The target is a bacterial protein of the SinR family, or possibly one domain of it, and the binder is an antibody Fv.

Target sequence: MLLLITYDLKKPGQDYSKLYEAIKSEGWWWHHLDSTWIVKTNNGPEHWYNKLSQHLDANDYIFICELKDNYYGFLPNKAWEWLKDAFNR

Starting Fv: VH: QVQLVQSGAEVKKPGSSVKVSCKASGGSSNFSRYIFSWVRQAPGQGLEWMGGIIPIRGTINYAQKFQGRVTITADESTSTAYMELSSLRSEDTAVYYCARRGLGLWGIVWGQGTTVTVSS VL: DIQMTQSPSSVSTSVGDRVTITCRASQDISTVLAWYQQKPGKAPKLLIYDASSLQSGVPSRFSGSGSGTDFTLTISTLQPEDFATYYCQQNWSNVRTFGGGTKVDIK

Predicted structure:
């Protein structure tokens, strides 16, 4: 399944590198918007929330949902190519 | 600095119920953003996670062992979390802790513990 | 619920020794594991979160490793204040579970 992960990090300049490492941890990730990632995974939103929230402050926001192969927008070509590959594999 | 203050020690008879309170005081007052958990420890035994609640979301999870006997609630207006355990038995004699965390564990705060003794 | 099998249940050791404690999860929990220290009559103290991340204020002689199902807490050079009981806890499931604990006693 593909999960969209989006967040609002309330302390600009704080080191969130471990959050980004955790999002990338399964190796199949997309990051073409500042606060938004897509991952291809066999783990659901609750498991990803428990994994990622370990690196968040009480004031941060995070939202995780599953994507269907039904999307539209304006993105770089590499972003669209990744989505096609992720949904077809 | 936030503190969690729990209600006082209780002595109960088998078959009765106990309700332990956990009041958050001090620090930021954003009670609804925090996750509250209840953990118990019988004399000479290990830590046992009972359940947890996120007050604003109303999401409650219970360990299977306590499902049907434990009720966890929260009152945002008083910044107080509650745990009620029914049908008490002697093996429920323990210290009961509340714990509060934000999204991550590094800000976790523990209450002082509440001793519940179940004896006939 | 996810079972956490912690070993050993106790260890007798001396100041200066290296202590290794293990936890095994009944299923893959990624890295979503914490280690706690508890002394008698006290609430638990967080040492490590995310399997290997050291909590602020915790001495660097404590370290954690592992992912998936097998996890290790290591105390590189045991100090007198480290005699305590140690617990792992998985937070991968919304139903958290602790390991059975490891009591580290003076030899």
């Amino acid at each position: 399944m593909l999960l969209l992960i989006t967040y609002d990090l309330k302390k600009p300049g704080q080191d969130y590198s471990k959050l980004y490492e955790a999002i990338k941890s399964e190796g199949w990730w997309w990051h073409h918007l500042d606060s938004t990632w897509i991952v291809k995974t066999n783990n659901g939103p609750e498991h990803w929330y428990n994994k990622l929230s370990q690196h968040l402050d009480a004031n941060d926001y995070i939202f995780i949902c599953e994507l269907k192969d039904n999307y539209y927008g304006f993105l770089p070509n590499k972003a669209w190519e990744w989505l096609k590959d992720a949904f077809n594999r | 600095q936030v503190q969690l203050v729990q209600s006082g020690a209780e002595v109960k008879k088998p078959g009765s119920s106990v309700k332990v309170s956990c009041k958050a005081s001090g620090g930021s007052s954003n009670f609804s953003r925090y996750i509250f958990s209840w953990v118990r420890q019988a004399p000479g035994q290990g830590l046992e996670w009972m359940g947890g609640i996120i007050p604003i979301r109303g999401t409650i999870n219970y360990a299977q062992k306590f499902q049907g006997r434990v009720t966890i609630t929260a009152d945002e207006s008083t910044s107080t979390a509650y745990m009620e355990l029914s049908s008490l038995r002697s093996e429920d004699t323990a210290v009961y802790y509340c714990a509060r965390r934000g999204l991550g564990l590094w800000g976790i705060v523990w209450g002082q513990g509440t001793t519940v003794t179940v004896s006939s | 619920d996810i079972q956490m099998t912690q070993s050993p249940s106790s260890v007798s050791t001396s100041v200066g020794d290296r202590v290794t404690i293990t936890c095994r999860a009944s299923q893959d929990i990624s890295t979503v594991l914490a280690w706690y220290q508890q002394k008698p009559g006290k609430a638990p103290k967080l040492l490590i979160y995310d399997a290997s991340s050291l909590q602020s204020g915790v001495p660097s002689r404590f370290s954690g490793s592992g992912s998936g199902t097998d996890f290790t807490l290591t105390i590189s050079t045991l100090q007198p204040e480290d005699f305590a009981t140690y617990y792992c806890q998985q937070n991968w499931s919304n139903v958290r579970t602790f390991g059975g604990g490891t009591k580290v006693d003076i030899k």

The site centers on a helix bearing E46, H47, Y49, N50, K51 and S53, and on the loop that follows it, from Q54 to D60. Binder residues are always marked VH or VL, and unmarked residues belong to the target. Numbering is sequential along each chain and follows no antibody scheme. All structures and binding outcomes described here are predicted rather than measured. Each variant is built on the best design so far, the parent, and compared with it.

The first variant combines VH L103→H, VH L105→K and VL S30→Q, and it ranks higher than the starting design. VH L103 lay against S53 and L56, whereas the histidine also reaches Y49, D57 and A58, hydrogen bonding to Y49 and the D60 backbone. VH K105 gains a backbone bond with Q54, and VL Q30 keeps the serine's bond to K51 while adding one to E26. These polar contacts plausibly explain the gain, though no mutation can be credited alone. All three are carried forward.

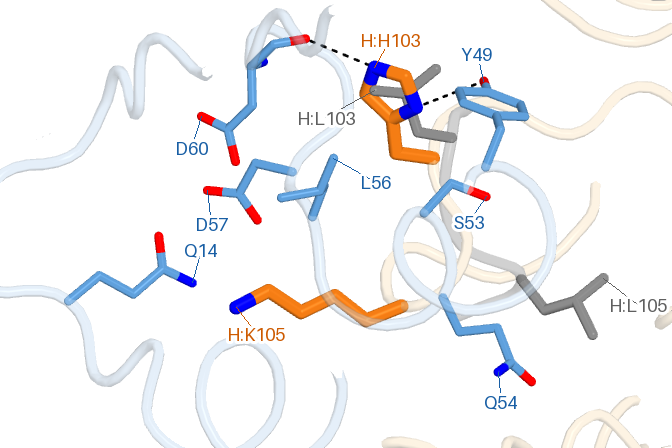
VH L103→H and VH L105→K near Y49, Q54, L56 and D60, with old side chains gray, new ones orange and target residues blue. These views use one predicted model apiece and draw its polar contacts as dashes; the description keeps to bonds found in a majority of the models.

With VH Y34→F, VL V32→F and VL Y49→I, predicted binding is greatly reduced. In the parent, VL V32 rests against K51 and Q54, while the two tyrosines only graze the target. The variant cannot be placed reliably, so crowding of the helix by VL F32 is only a possible cause.

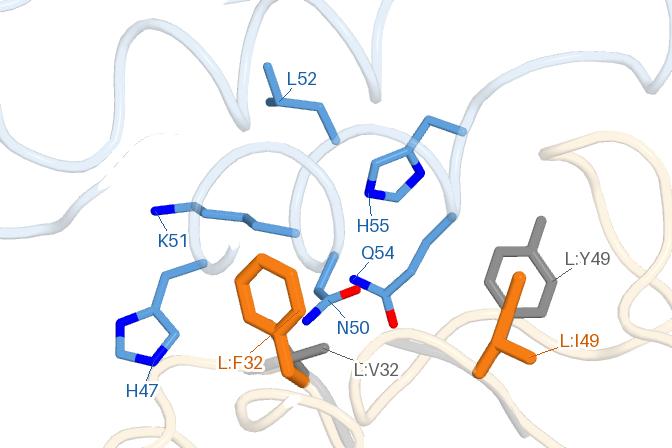
VL V32→F and VL Y49→I laid onto the parent's pose, near N50, K51, Q54 and H55.

Pairing VH K105→A with VL R96→K leaves predicted binding essentially unchanged, and the parent stays. The backbone bond from VH K105 to Q54 and the hydrogen bond from VL R96 to N50 both fade to marginal contact. Neither seems essential, although a regained bond from VH R33 to the A58 backbone may compensate.

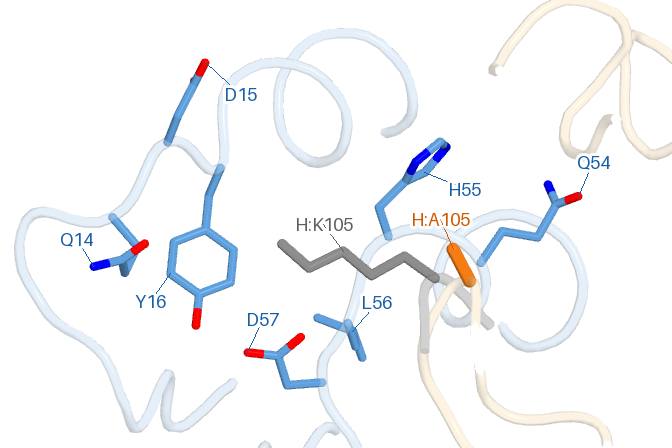
VH K105→A beside the target loop from Q54 to D57.

The single framework mutation VL Y49→F ranks level with the parent and is not kept. Either ring merely brushes Q54, which suggests that the hydroxyl contributes little.

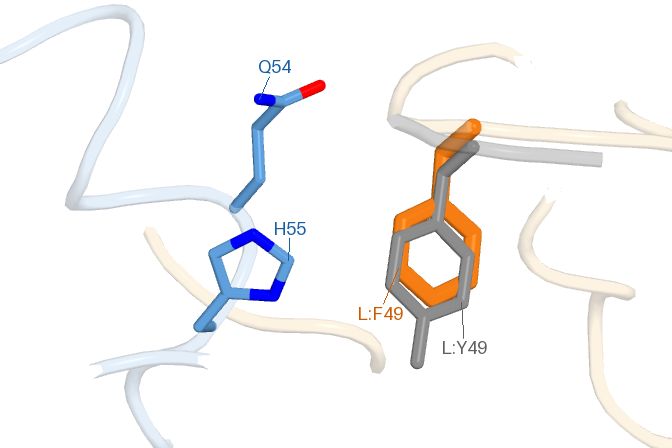
VL Y49→F with Q54 and H55.

Together, VH I35→L, VL Q30→W and VL V32→H are computed to be strongly unfavorable. No dependable pose emerges. VH I35 had no stable target contact, so suspicion falls on the VL mutations, which put large rings where glutamine bridged E26 and K51 and valine fitted against K51 and Q54.

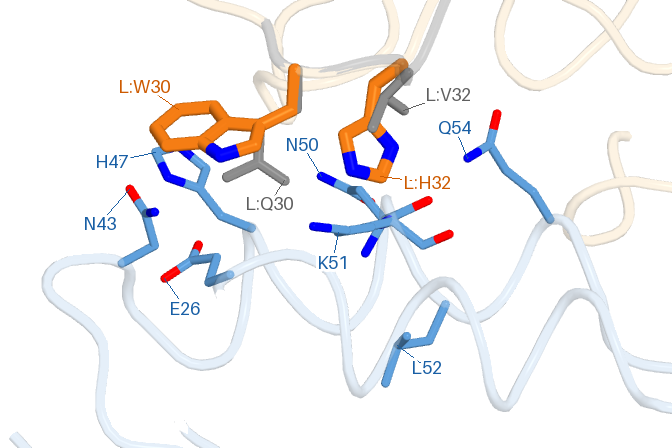
VL Q30→W and VL V32→H superimposed on the parent's pose, near E26, K51 and Q54.

A variant carrying VH R33→K, VH I35→L and VL Y49→F is about equal to the parent by the score and is set aside. The hydrogen bond from VH R33 to Y61 disappears at no evident cost, and VH L35 makes no lasting contact. That this leucine is tolerated here further implicates the VL mutations in the preceding variant.

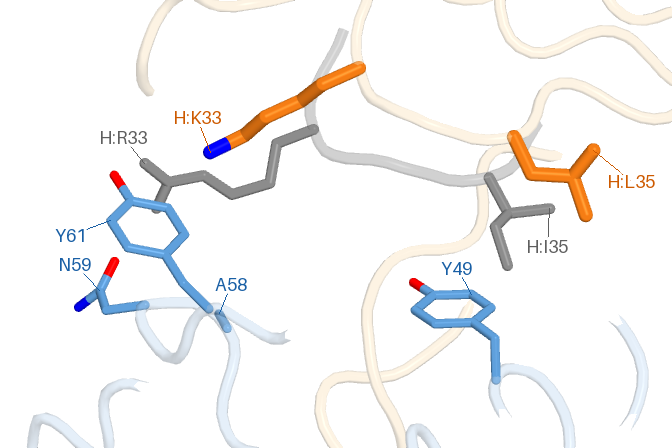
VH R33→K and VH I35→L with Y49, A58, N59 and Y61.

VH Y34→M with VL N91→D ranks lower. The methionine gives up a faint contact with A58, while VL D91 gains a backbone hydrogen bond to N50, so the contacts do not explain the loss. A cost for partly burying the new charge is conceivable.

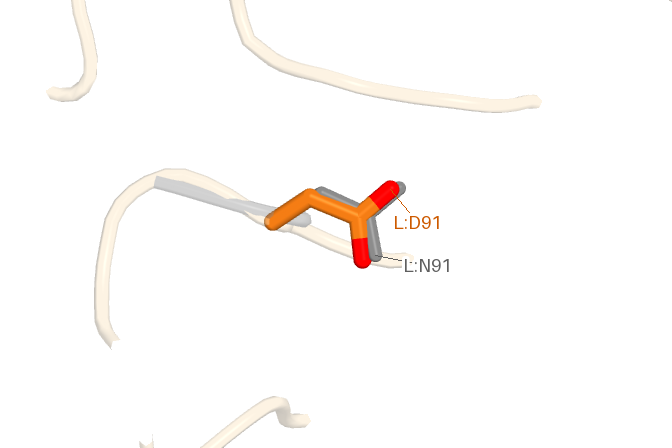
VL N91→D, with no target residue near enough to be drawn.

At the same position, VL N91→Y alone is predicted to stabilize the complex, and this variant becomes the parent. The asparagine scarcely reached N50. The tyrosine bonds to it through the backbone, and also lies against Q54 and hydrogen bonds to it. Since the aspartate made the N50 bond too, engagement of Q54 is the likelier benefit. Nearby, VH K105 gains a backbone bond with L56, while VL V32 loses contact with Q54 and VH H103 with L56 and D57.

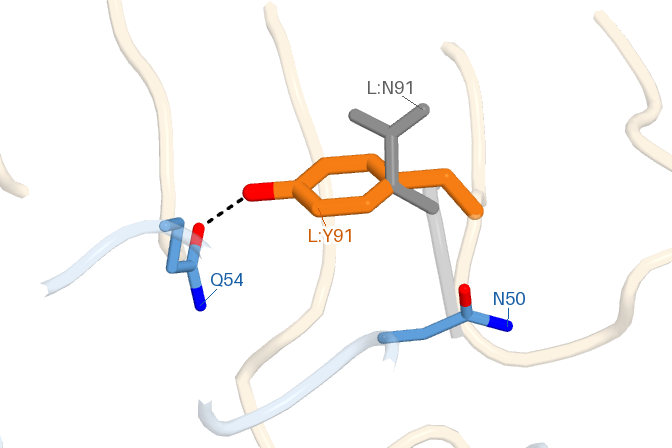
VL N91→Y with N50 and Q54.

The combination of VH P55→L and VH W106→G is superior by the score, and both mutations pass into the parent. VH position 55 has no steady target contact before or after, and glycine removes the tryptophan's contact with A58. The only contact gained is a hydrogen bond from VL D50 to H55. A less bulky, more flexible CDR-H3 may let the interface settle differently, but the cause remains uncertain.

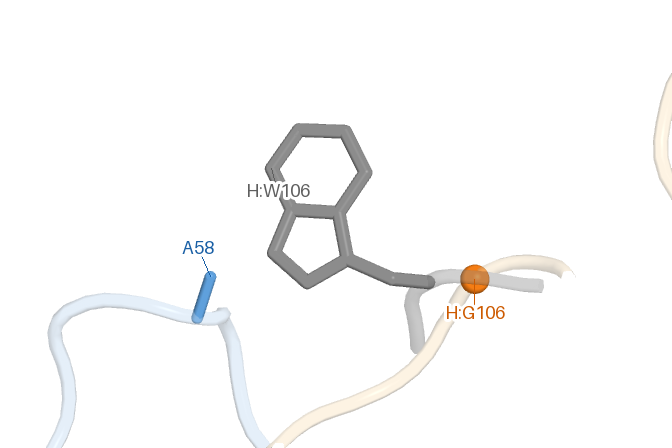
VH W106→G with A58.

Predicted binding is about the same after VH F36→Y and VH R57→Q, so neither is retained. Neither original residue holds the target, and of the replacements only the glutamine skims Y49. A new backbone bond from VL N94 to E46 brings no apparent advantage.

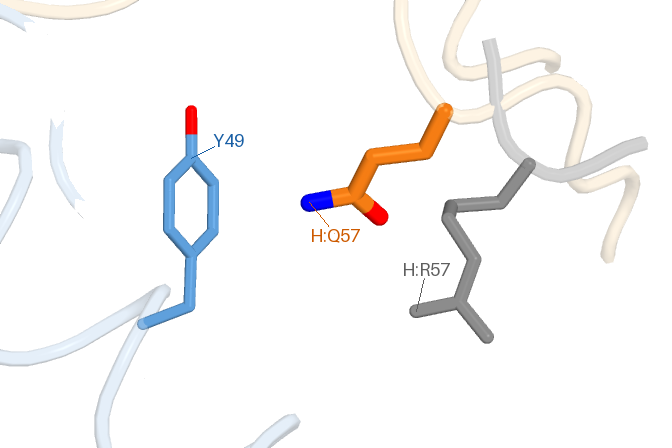
VH R57→Q with Y49.

VL Q30→E, VL Y91→W and VL R96→Y are jointly predicted to destabilize the complex. The glutamate forms a salt bridge with K51 but sits close to the like charge of E26, whereas neutral glutamine bonded to both. The tryptophan still covers Q54 but lacks the tyrosine's hydrogen bond to it, and the bond from VL D50 to H55 is also lost. These costs appear to outweigh the gains, including closer contact between VL Y96 and N50.

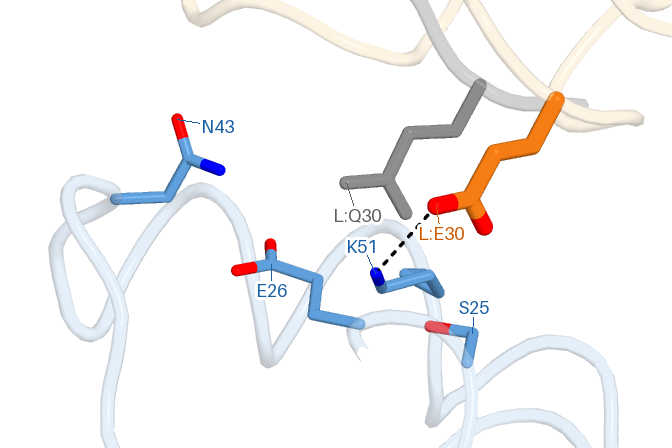
VL Q30→E with S25, E26, N43 and K51.

The variant with VL Q30→Y, VL D50→T and VL S53→Y ranks far lower. VL Y30 keeps the hydrogen bond to E26 but not that to K51. VL T50 holds Q54 but releases H55, and VL Y53 takes up H55 in place of the serine's bond to K18. VL W92 also loses its hydrogen bonding to H47. The penalty probably reflects this widespread disturbance of the polar network.

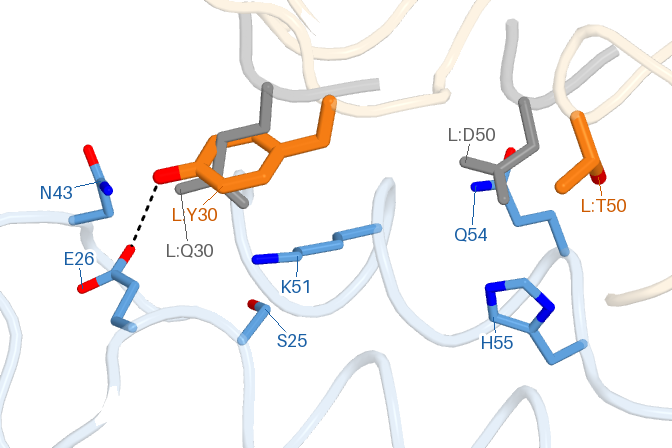
VL Q30→Y and VL D50→T near E26, K51, Q54 and H55.

Introducing VH R33→Y and VL D50→E gives a design inferior by the score. VH R33 was by now only marginally in contact, so the VL mutation is the more probable cause. Glutamate preserves the charge and still touches H55, but loses the aspartate's hydrogen bonds to Q54 and H55, suggesting that side-chain length matters here.

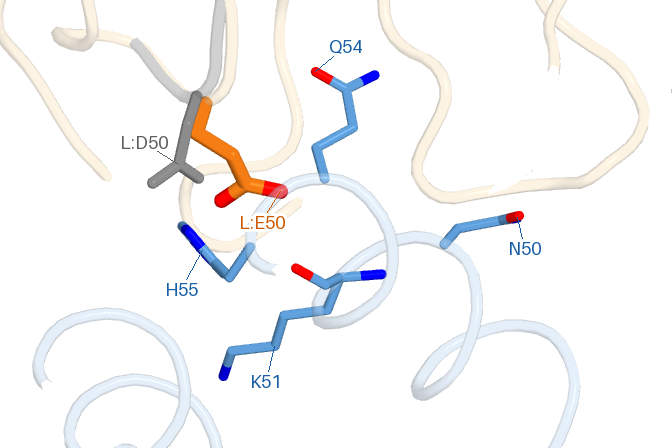
VL D50→E with N50, K51, Q54 and H55.

For VL V32→Q, VL D50→H and VL W92→V, the computed effect is highly unfavorable. With no trustworthy pose, only the parent's contacts offer clues. The mutations replace the valine against K51, the aspartate bonded to Q54 and H55, and a broad indole spanning N43, H47 and K51, a surface that valine is unlikely to cover.

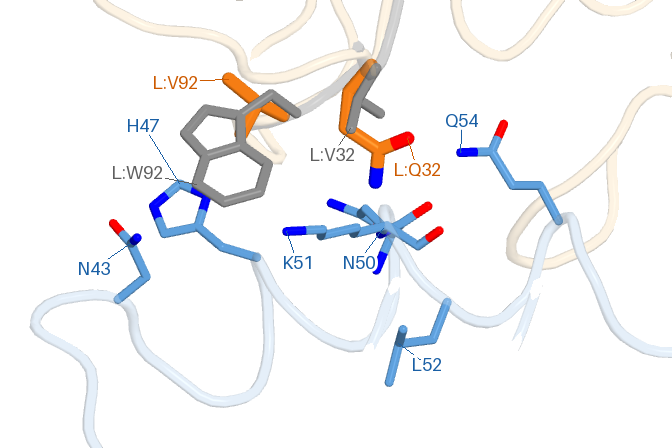
VL W92→V and VL V32→Q overlaid on the parent's pose, near N43, H47, N50 and K51.

Combining VL Y49→G, VL D50→P and VL Y91→W sharply reduces predicted binding. The bound arrangement is uncertain, but both side chains that hydrogen bonded to Q54 have been replaced. Adjacent glycine and proline residues might also distort the start of CDR-L2.

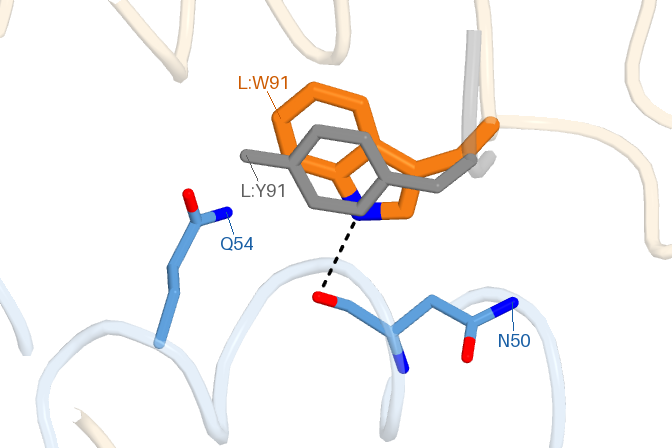
VL Y91→W placed on the parent's pose, with N50 and Q54.

VH H103→T, VL V32→Q and VL W92→H together rank far below the parent. Again the Fv has no reliable placement. Threonine is probably too short to link Y49 and the D60 backbone as histidine did, and the VL mutations alter the nonpolar surface against H47 and K51. Their separate effects cannot be resolved.

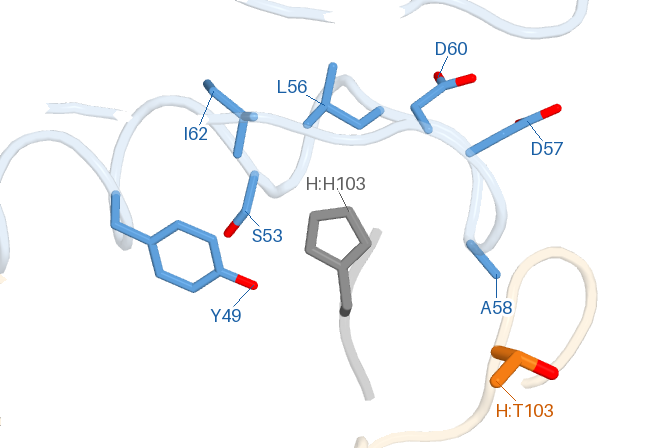
VH H103→T laid onto the parent's pose, near Y49, A58 and D60.

The best design overall is therefore the parent that carries VH P55→L, VH L103→H, VH L105→K, VH W106→G, VL S30→Q and VL N91→Y. It ranks far higher than the starting design, and its interface is predicted with moderate confidence.

Final Fv: VH: QVQLVQSGAEVKKPGSSVKVSCKASGGSSNFSRYIFSWVRQAPGQGLEWMGGIILIRGTINYAQKFQGRVTITADESTSTAYMELSSLRSEDTAVYYCARRGHGKGGIVWGQGTTVTVSS VL: DIQMTQSPSSVSTSVGDRVTITCRASQDIQTVLAWYQQKPGKAPKLLIYDASSLQSGVPSRFSGSGSGTDFTLTISTLQPEDFATYYCQQYWSNVRTFGGGTKVDIK

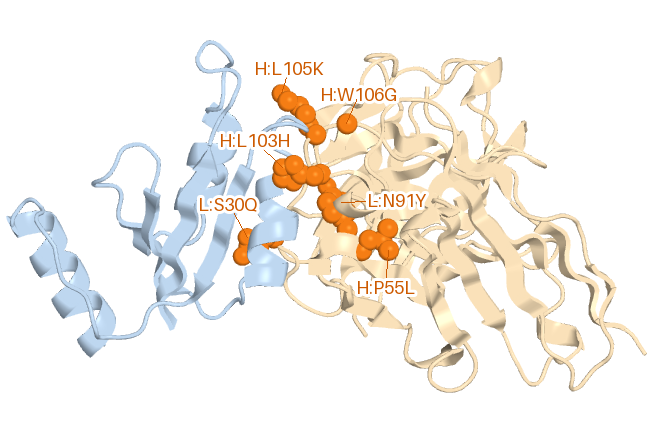
The whole final complex, with the target pale blue, the binder pale orange and side chains that differ from the start as orange spheres.

The predictions favor a binder that grips the helix and following loop mainly through VL. The clearest evidence is for tyrosine at VL 91, whose ring and hydroxyl suit Q54. Other preferences are inferred from combined mutations: a neutral amide at VL 30 between E26 and K51, a small nonpolar residue at VL 32 against K51, aspartate at VL 50 for Q54 and H55, and tryptophan at VL 92 across N43, H47 and K51. VL S53 adds a hydrogen bond to K18, and VL N94, which is never varied, bonds to E46 and N50. From VH, the predictions favor histidine at position 103 to link Y49 with the D60 backbone, while VH 105 contributes through its backbone and VH 106 needs no large side chain. They argue against bulky or polar replacements at VL 32, a negative charge or large ring at VL 30, a smaller residue at VL 92, and even a conservative change at VL 50.